The target is spermidine N(1)-acetyltransferase from Clostridia.

Target sequence: MKVKKMLQSERLKLRVLEEQDGSMIVVWRNQKEVIDQLFSYVGITAKQHFNWYEKYINDDTRLEFIIEIKDKKKPIGTIGLNNIDFKNQKAELGIMIGELTEQGKGYGEEAVRSLLQYAFDELNLQKIYLKTFCDNEPAVRLYKKVGFHQEGILRKEIFKNGKFKDVIIMSILKDEWKR

Starting minibinder: MPLTEEEKQQLLREFEEALKKALERYRKGEISKEEIREIFDRLYDEFIEKAQDGVLYFHILKILLRFEHLIN

Every effect described here is judged from a predicted structure of the complex, so structures and outcomes alike are computed, not measured.

## Phe58 and Leu61

Q: What do Phe58→Tyr and Leu61→Ala, both in the binder's third helix, do?

A: The modelled interface deteriorates. Tyr58 keeps phenylalanine's contacts with target Asp60, Leu63, Ile84 and Phe86, and adds a hydrogen bond to the Asp60 backbone. Leu61 rested against target Val16 and Leu63, whereas alanine only grazes Val16. The lost hydrophobic contact may outweigh the new bond, though the edits are not tested separately.

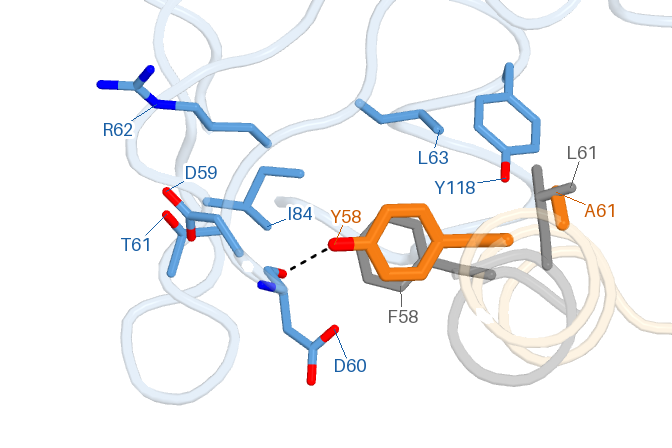
Phe58→Tyr and Leu61→Ala near target Asp60, Leu63 and Ile84, with old side chains gray, new ones orange and target residues blue. The close-ups each come from a single predicted structure, whose polar contacts are dashed; the text goes by what most predictions agree on, which may be fewer bonds.

## Lys62 and Arg66

Q: What if Lys62→Asp and Arg66→Glu reverse the charges on this helix?

A: Predicted binding diminishes sharply, and the mutant cannot be placed reliably. Lys62 hydrogen-bonded to the backbone of target Tyr56, Asp59 and Arg62. Arg66 bonded to the target's Ile57 backbone and formed a salt bridge with its Asp60. Carboxylates cannot donate those bonds and would probably be repelled by this acidic loop.

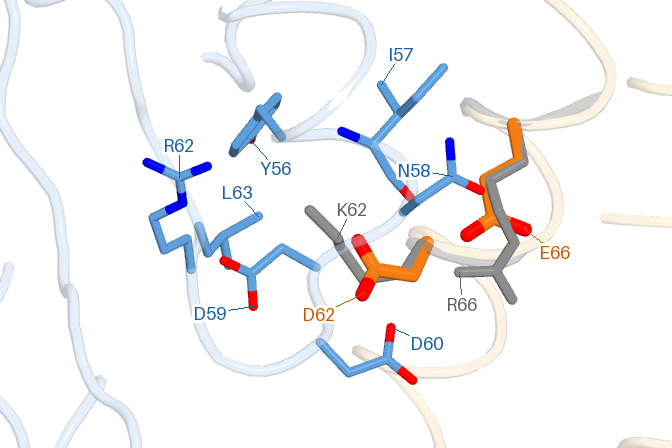
Lys62→Asp and Arg66→Glu, laid onto the baseline pose, near target Tyr56, Ile57, Asp59 and Asp60.

## Val55 and Leu61

Q: How does the third helix take Val55→Ala with Leu61→Phe?

A: The modelled interface deteriorates badly. Val55 nestled against target Phe86 and Leu123, while alanine only brushes Glu122 and Leu123. Phe61 still reaches target Val16 and Leu63. A gap at 55, an awkwardly bulky ring at 61, or both could be responsible.

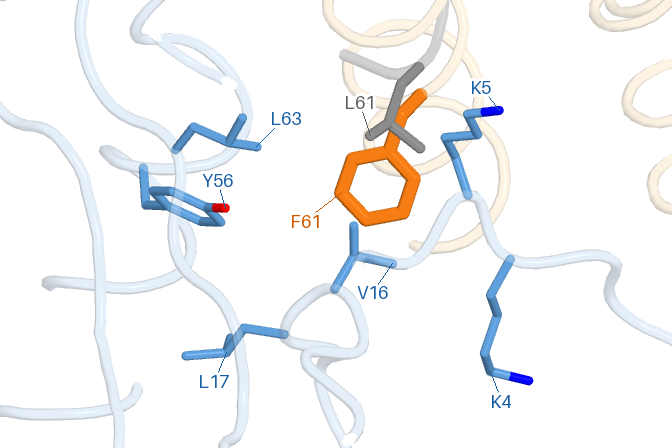
Leu61→Phe beside target Val16 and Leu63.

## Phe58 and His69

Q: What follows from Phe58→Ala and His69→Phe?

A: The pair is predicted to diminish binding. Alanine gives up the ring's contacts with target Asp60, Leu63, Ile84 and Phe86. Near the helix's end, Phe69 lies against target Phe50, Tyr53 and Ile57 but lacks histidine's hydrogen bonds to Glu19 and Glu54. Either loss could matter.

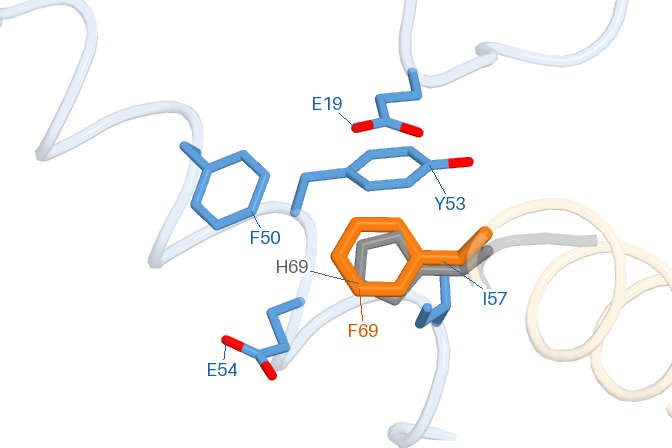
His69→Phe among target Glu19, Phe50, Tyr53, Glu54 and Ile57.

## Tyr57 and Leu65

Q: What is the effect of Tyr57→Val with Leu65→His?

A: The modelled interface is essentially unchanged. Tyr57 only skimmed target Lys4, and valine is just as loosely engaged near Val3. His65 inherits leucine's contacts with target Val16 and Ile57, suggesting that a neutral ring can cover this patch too. The starting design remains the baseline.

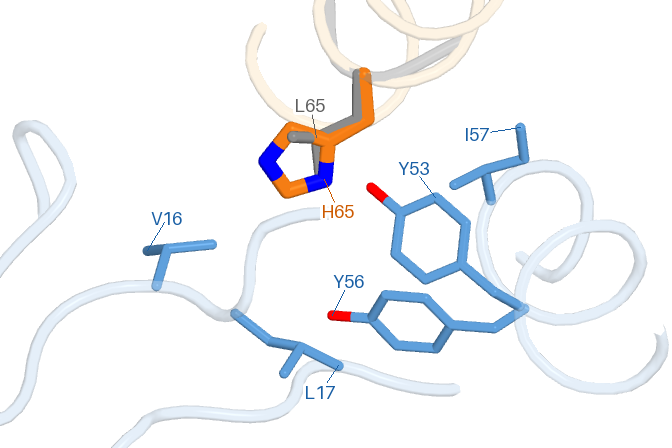
Leu65→His beside target Val16 and Ile57.

## Arg37 and Tyr57

Q: What happens with Arg37→Glu in the second helix and Tyr57→Glu in the third?

A: The modelled interface improves greatly, and this mutant becomes the baseline. Local contacts do not explain why. Neither residue at 37 holds a steady contact, and Glu57 sits near the like charge of target Glu122. Binder Tyr44 does gain a hydrogen bond to the target's Lys5 backbone. A more negative binder may suit the lysine-rich N-terminus of the target, but that is conjecture.

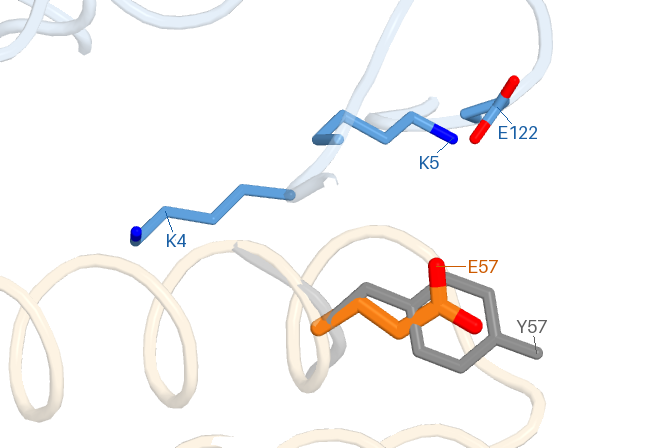
Tyr57→Glu with target Lys4, Lys5 and Glu122.

## Glu57 and Glu68

Q: How do Glu57→Val and Glu68→Asp compare with this new baseline?

A: Predicted binding diminishes. Valine removes the like-charge pairing with target Glu122 but makes no steady contact. Glu68 formed a salt bridge with target Lys4, which the shorter aspartate seems unable to reach. Binder Asp41 picks up that lysine, while Tyr44 and Asn72 lose their hydrogen bonds to the target.

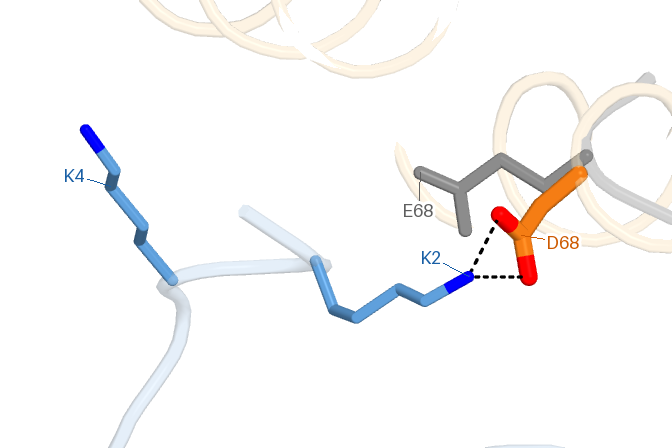
Glu68→Asp near target Lys2 and Lys4.

## Asp41 and Leu64

Q: What comes of Asp41→Ser in the second helix and Leu64→Glu in the third?

A: The modelled interface holds level. Serine loses aspartate's contact with target Met1. Glu64 lies along target Lys4 as leucine did and adds a salt bridge to it, while binder Glu57 pairs with target Lys5. These exposed charge pairs may simply be worth little. Neither edit is kept.

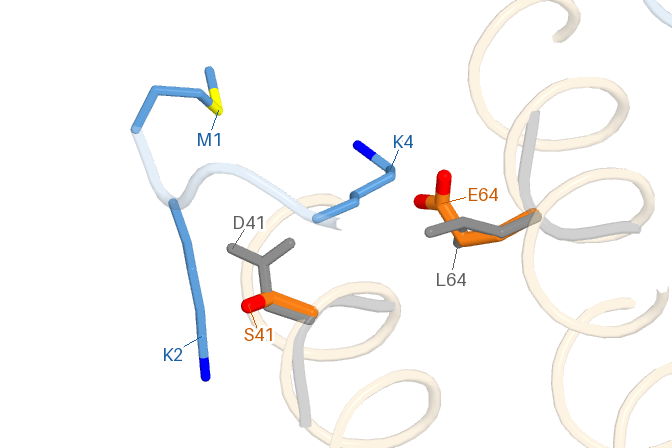
Asp41→Ser and Leu64→Glu near target Met1, Lys2 and Lys4.

## Arg66 and Glu68

Q: What do the shorter side chains of Arg66→His and Glu68→Asp do?

A: The modelled interface deteriorates severely, leaving no dependable binding geometry. Histidine has neither arginine's reach nor its steady positive charge for target Ile57 and Asp60. Asp68 was compatible with a defined complex in the earlier Val57 mutant, so suspicion falls mostly on the loss of Arg66.

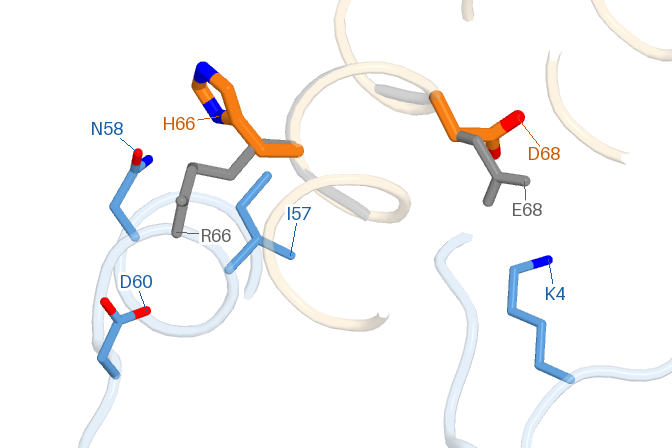
Arg66→His and Glu68→Asp, laid onto the baseline pose, near target Lys4, Ile57 and Asp60.

## Phe58 and Arg66

Q: What if Phe58→Asn accompanies Arg66→Tyr?

A: Together they are predicted to diminish binding greatly, and the binder's placement becomes uncertain. Small, polar asparagine is an unlikely substitute for a ring against target Leu63, Ile84 and Phe86. Tyrosine cannot reproduce the salt bridge to target Asp60.

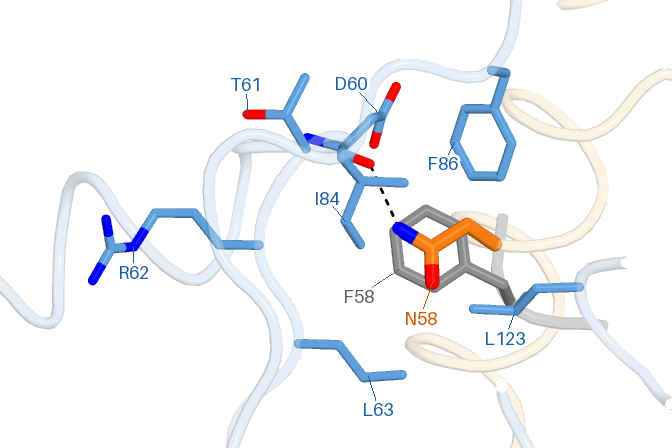
Phe58→Asn near target Asp60, Leu63, Ile84 and Phe86.

## His59 and His69

Q: How does the third helix respond to His59→Phe and His69→Lys?

A: Predicted binding stays about the same. Phe59 settles against target Asp60 and Phe86, which histidine only grazed. Lys69 trades the hydrogen bonds to target Glu19 and Glu54 for a salt bridge with Glu19, still touching Phe50 and Ile57. Binder Asn72 loses its own bond to Glu19. Gains and losses may cancel, and the baseline stands.

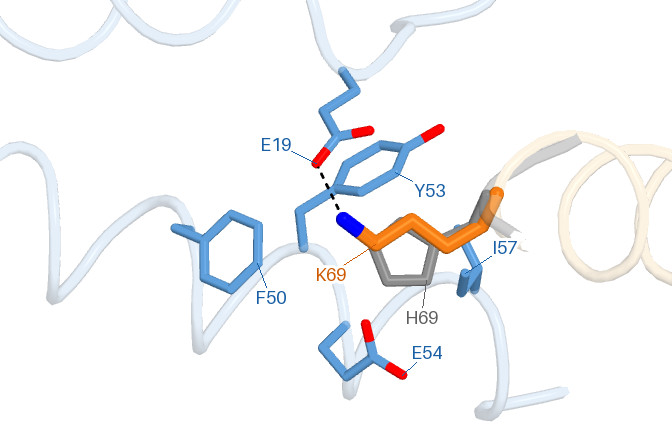
His69→Lys among target Glu19, Phe50, Glu54 and Ile57.

## Leu61 and Lys62

Q: What happens to these neighbours with Leu61→Tyr and Lys62→Leu?

A: The modelled interface deteriorates drastically, and no trustworthy arrangement emerges. Leucine has no amino group to bond with the backbone of target Tyr56, Asp59 and Arg62. Tyrosine may also crowd the space Leu61 occupied beside target Val16 and Leu63.

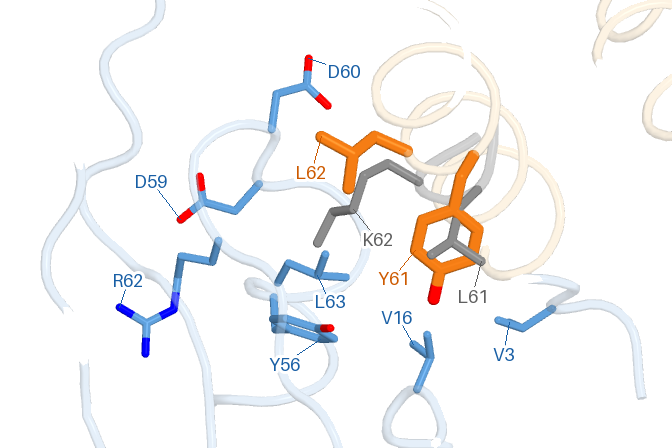
Leu61→Tyr and Lys62→Leu near target Val16, Tyr56, Asp59, Arg62 and Leu63.

## Leu61 and Arg66

Q: What does Leu61→Phe do alongside Arg66→Gln?

A: Predicted binding diminishes steeply. Phe61 retains contact with target Lys4, Val16 and Leu63. Neutral Gln66 only skims target Ile57 and Asn58, with neither the backbone hydrogen bond nor the Asp60 salt bridge. That is the more visible loss, although Phe61 also appeared in an earlier large drop.

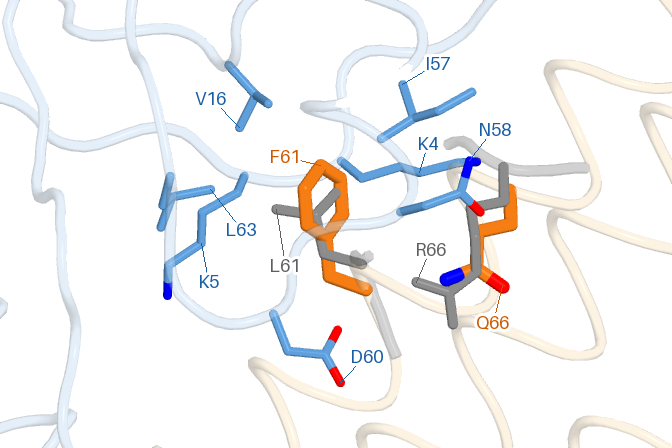
Leu61→Phe and Arg66→Gln near target Val16, Ile57, Asn58, Asp60 and Leu63.

## Leu64 and Arg66

Q: Where do Leu64→Tyr and Arg66→Glu lead?

A: The modelled interface deteriorates by a wide margin. Tyr64 gives up leucine's contact with target Lys4 and merely brushes Lys2. Glu66 hardly reaches target Ile57 and Asn58, and brings a negative charge where arginine paired with Asp60. This fits a need for both length and positive charge at 66.

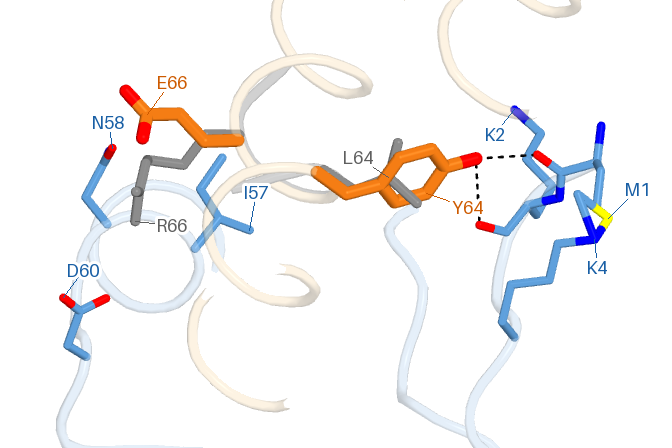
Arg66→Glu and Leu64→Tyr near target Lys2, Lys4, Ile57, Asn58 and Asp60.

## Asp41 and Leu61

Q: What results from Asp41→Gly with Leu61→Lys?

A: A large fall in binding is predicted. Glycine drops the contact with target Met1 and may loosen the second helix. Lys61 keeps target Val16 but loses Lys4 and Leu63, and binder Tyr44 and Leu64 also let go of Lys4. A positive charge probably sits poorly on a hydrophobic patch bordered by lysines.

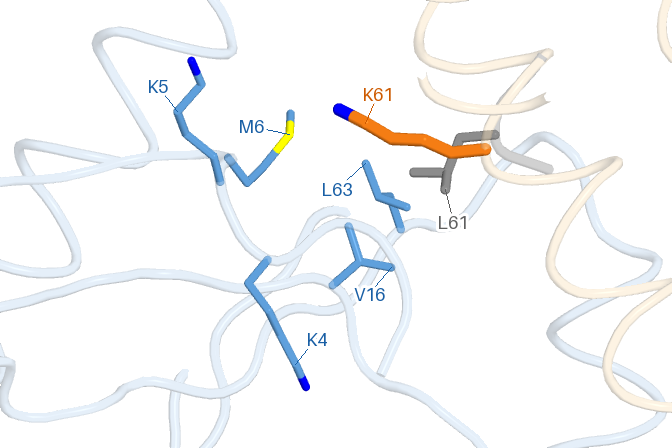
Leu61→Lys near target Lys4, Lys5, Val16 and Leu63.

## Leu65 and Asn72

Q: How do Leu65→Glu and, at the binder's C-terminus, Asn72→Gln fare?

A: The modelled interface deteriorates. Glu65 keeps target Ile57 but loses Lys4 and Val16, and binder Arg66 loses its hydrogen bond to the Ile57 backbone. Gln72 no longer bonds to target Glu19. Since histidine was accommodated at 65, this patch may tolerate polarity better than a negative charge.

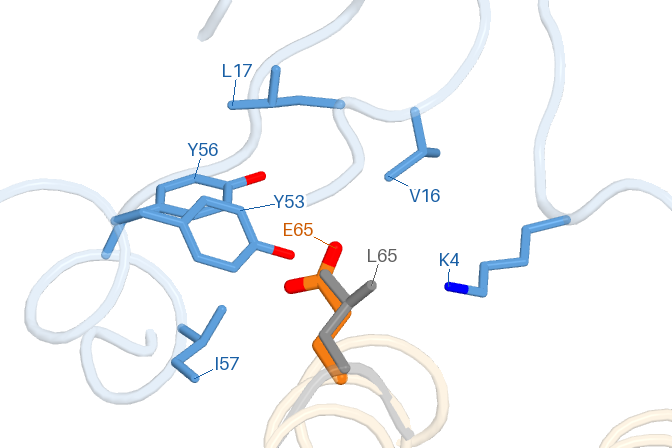
Leu65→Glu near target Lys4, Val16 and Ile57.

## His59 and Glu68

Q: What does His59→Phe do when paired with Glu68→Ile?

A: The pair is predicted to boost binding and becomes the baseline. Phe59 again lies against target Asp60 and Phe86. Ile68 exchanges the salt bridge with target Lys4 for contact with Met1, which binder Phe40 now touches too. Binder Asp41 and Asp45 engage Lys4 as Tyr44 and Leu61 release it. Added hydrophobic contact plausibly helps, though neither edit can be credited alone.

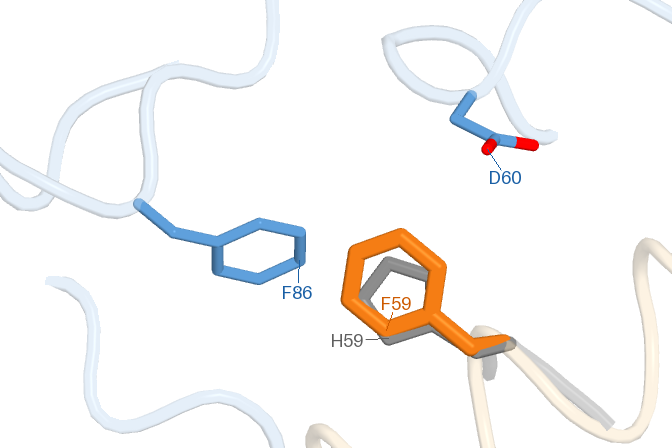
His59→Phe beside target Asp60 and Phe86.

## Ala18 and Lys50

Q: What about Ala18→Asp in the first helix and Lys50→Ala in the second?

A: The modelled interface shows no clear change. Neither position holds a steady contact with the target, before or after. Making the binder more negative at these sites brings no evident benefit, and the edits are not kept.

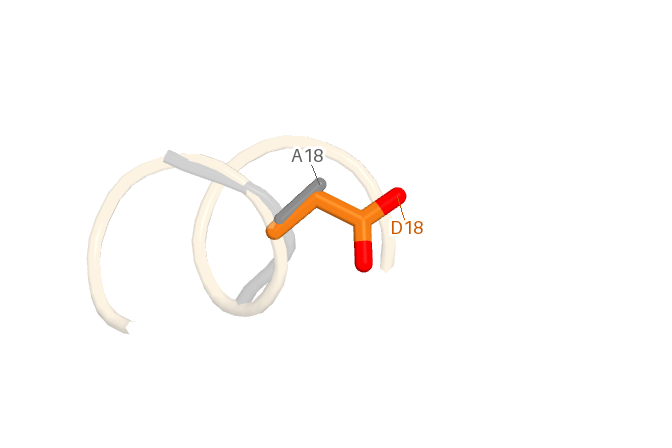
Ala18→Asp, with no target residue close enough to be drawn.

## What the predictions favor

The best design carries Arg37→Glu, Tyr57→Glu, His59→Phe and Glu68→Ile. Its interface is confidently modelled, and its predicted binding is far better than that of the start.

Final minibinder: MPLTEEEKQQLLREFEEALKKALERYRKGEISKEEIEEIFDRLYDEFIEKAQDGVLEFFILKILLRFIHLIN

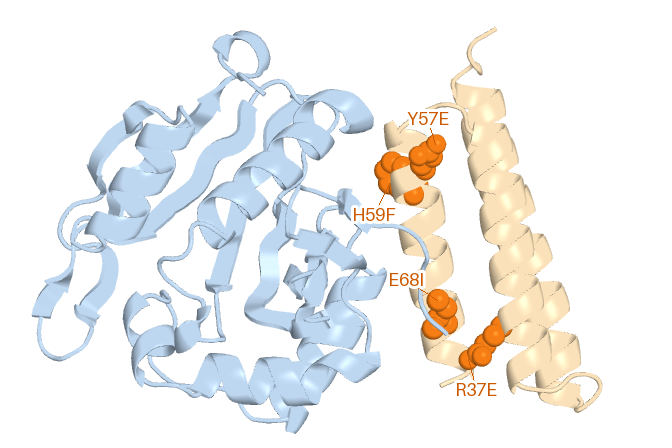
The final complex, with the target pale blue, the binder pale orange and the side chains that differ from the start as orange spheres.

Because edits came in pairs, these preferences are inferences. The binder's third helix carries most of the interface, and the predictions favor long, positive hydrogen-bond donors there: Lys62 for the target backbone at Tyr56, Asp59 and Arg62, and Arg66 for target Ile57 and Asp60. Every mutant replacing either falls far behind.

Hydrophobic fit appears to matter alongside them. Binder Val55, Phe58 and Phe59 gather around target Phe86, while Leu61 and Leu65 cover target Val16, with Leu63 and Ile57 on either side. Mutants with smaller, aromatic or charged residues at 61 all lose ground. Histidine seems acceptable at 65. Position 69 appears to suit a side chain that can bond to target Glu19, either histidine or lysine.

At the target's N-terminus, the favored arrangement places binder Phe40, Leu64 and Ile68 against Met1, and Asp41 and Asp45 against Lys4. Glu37, which also reaches target Met1 in the final model, and Glu57 are worth keeping together, although their benefit is not well explained.

The predictions argue against neutral or acidic residues at 62 and 66, shrinking Val55 or Phe58, replacing Leu61, and putting a negative charge at 65.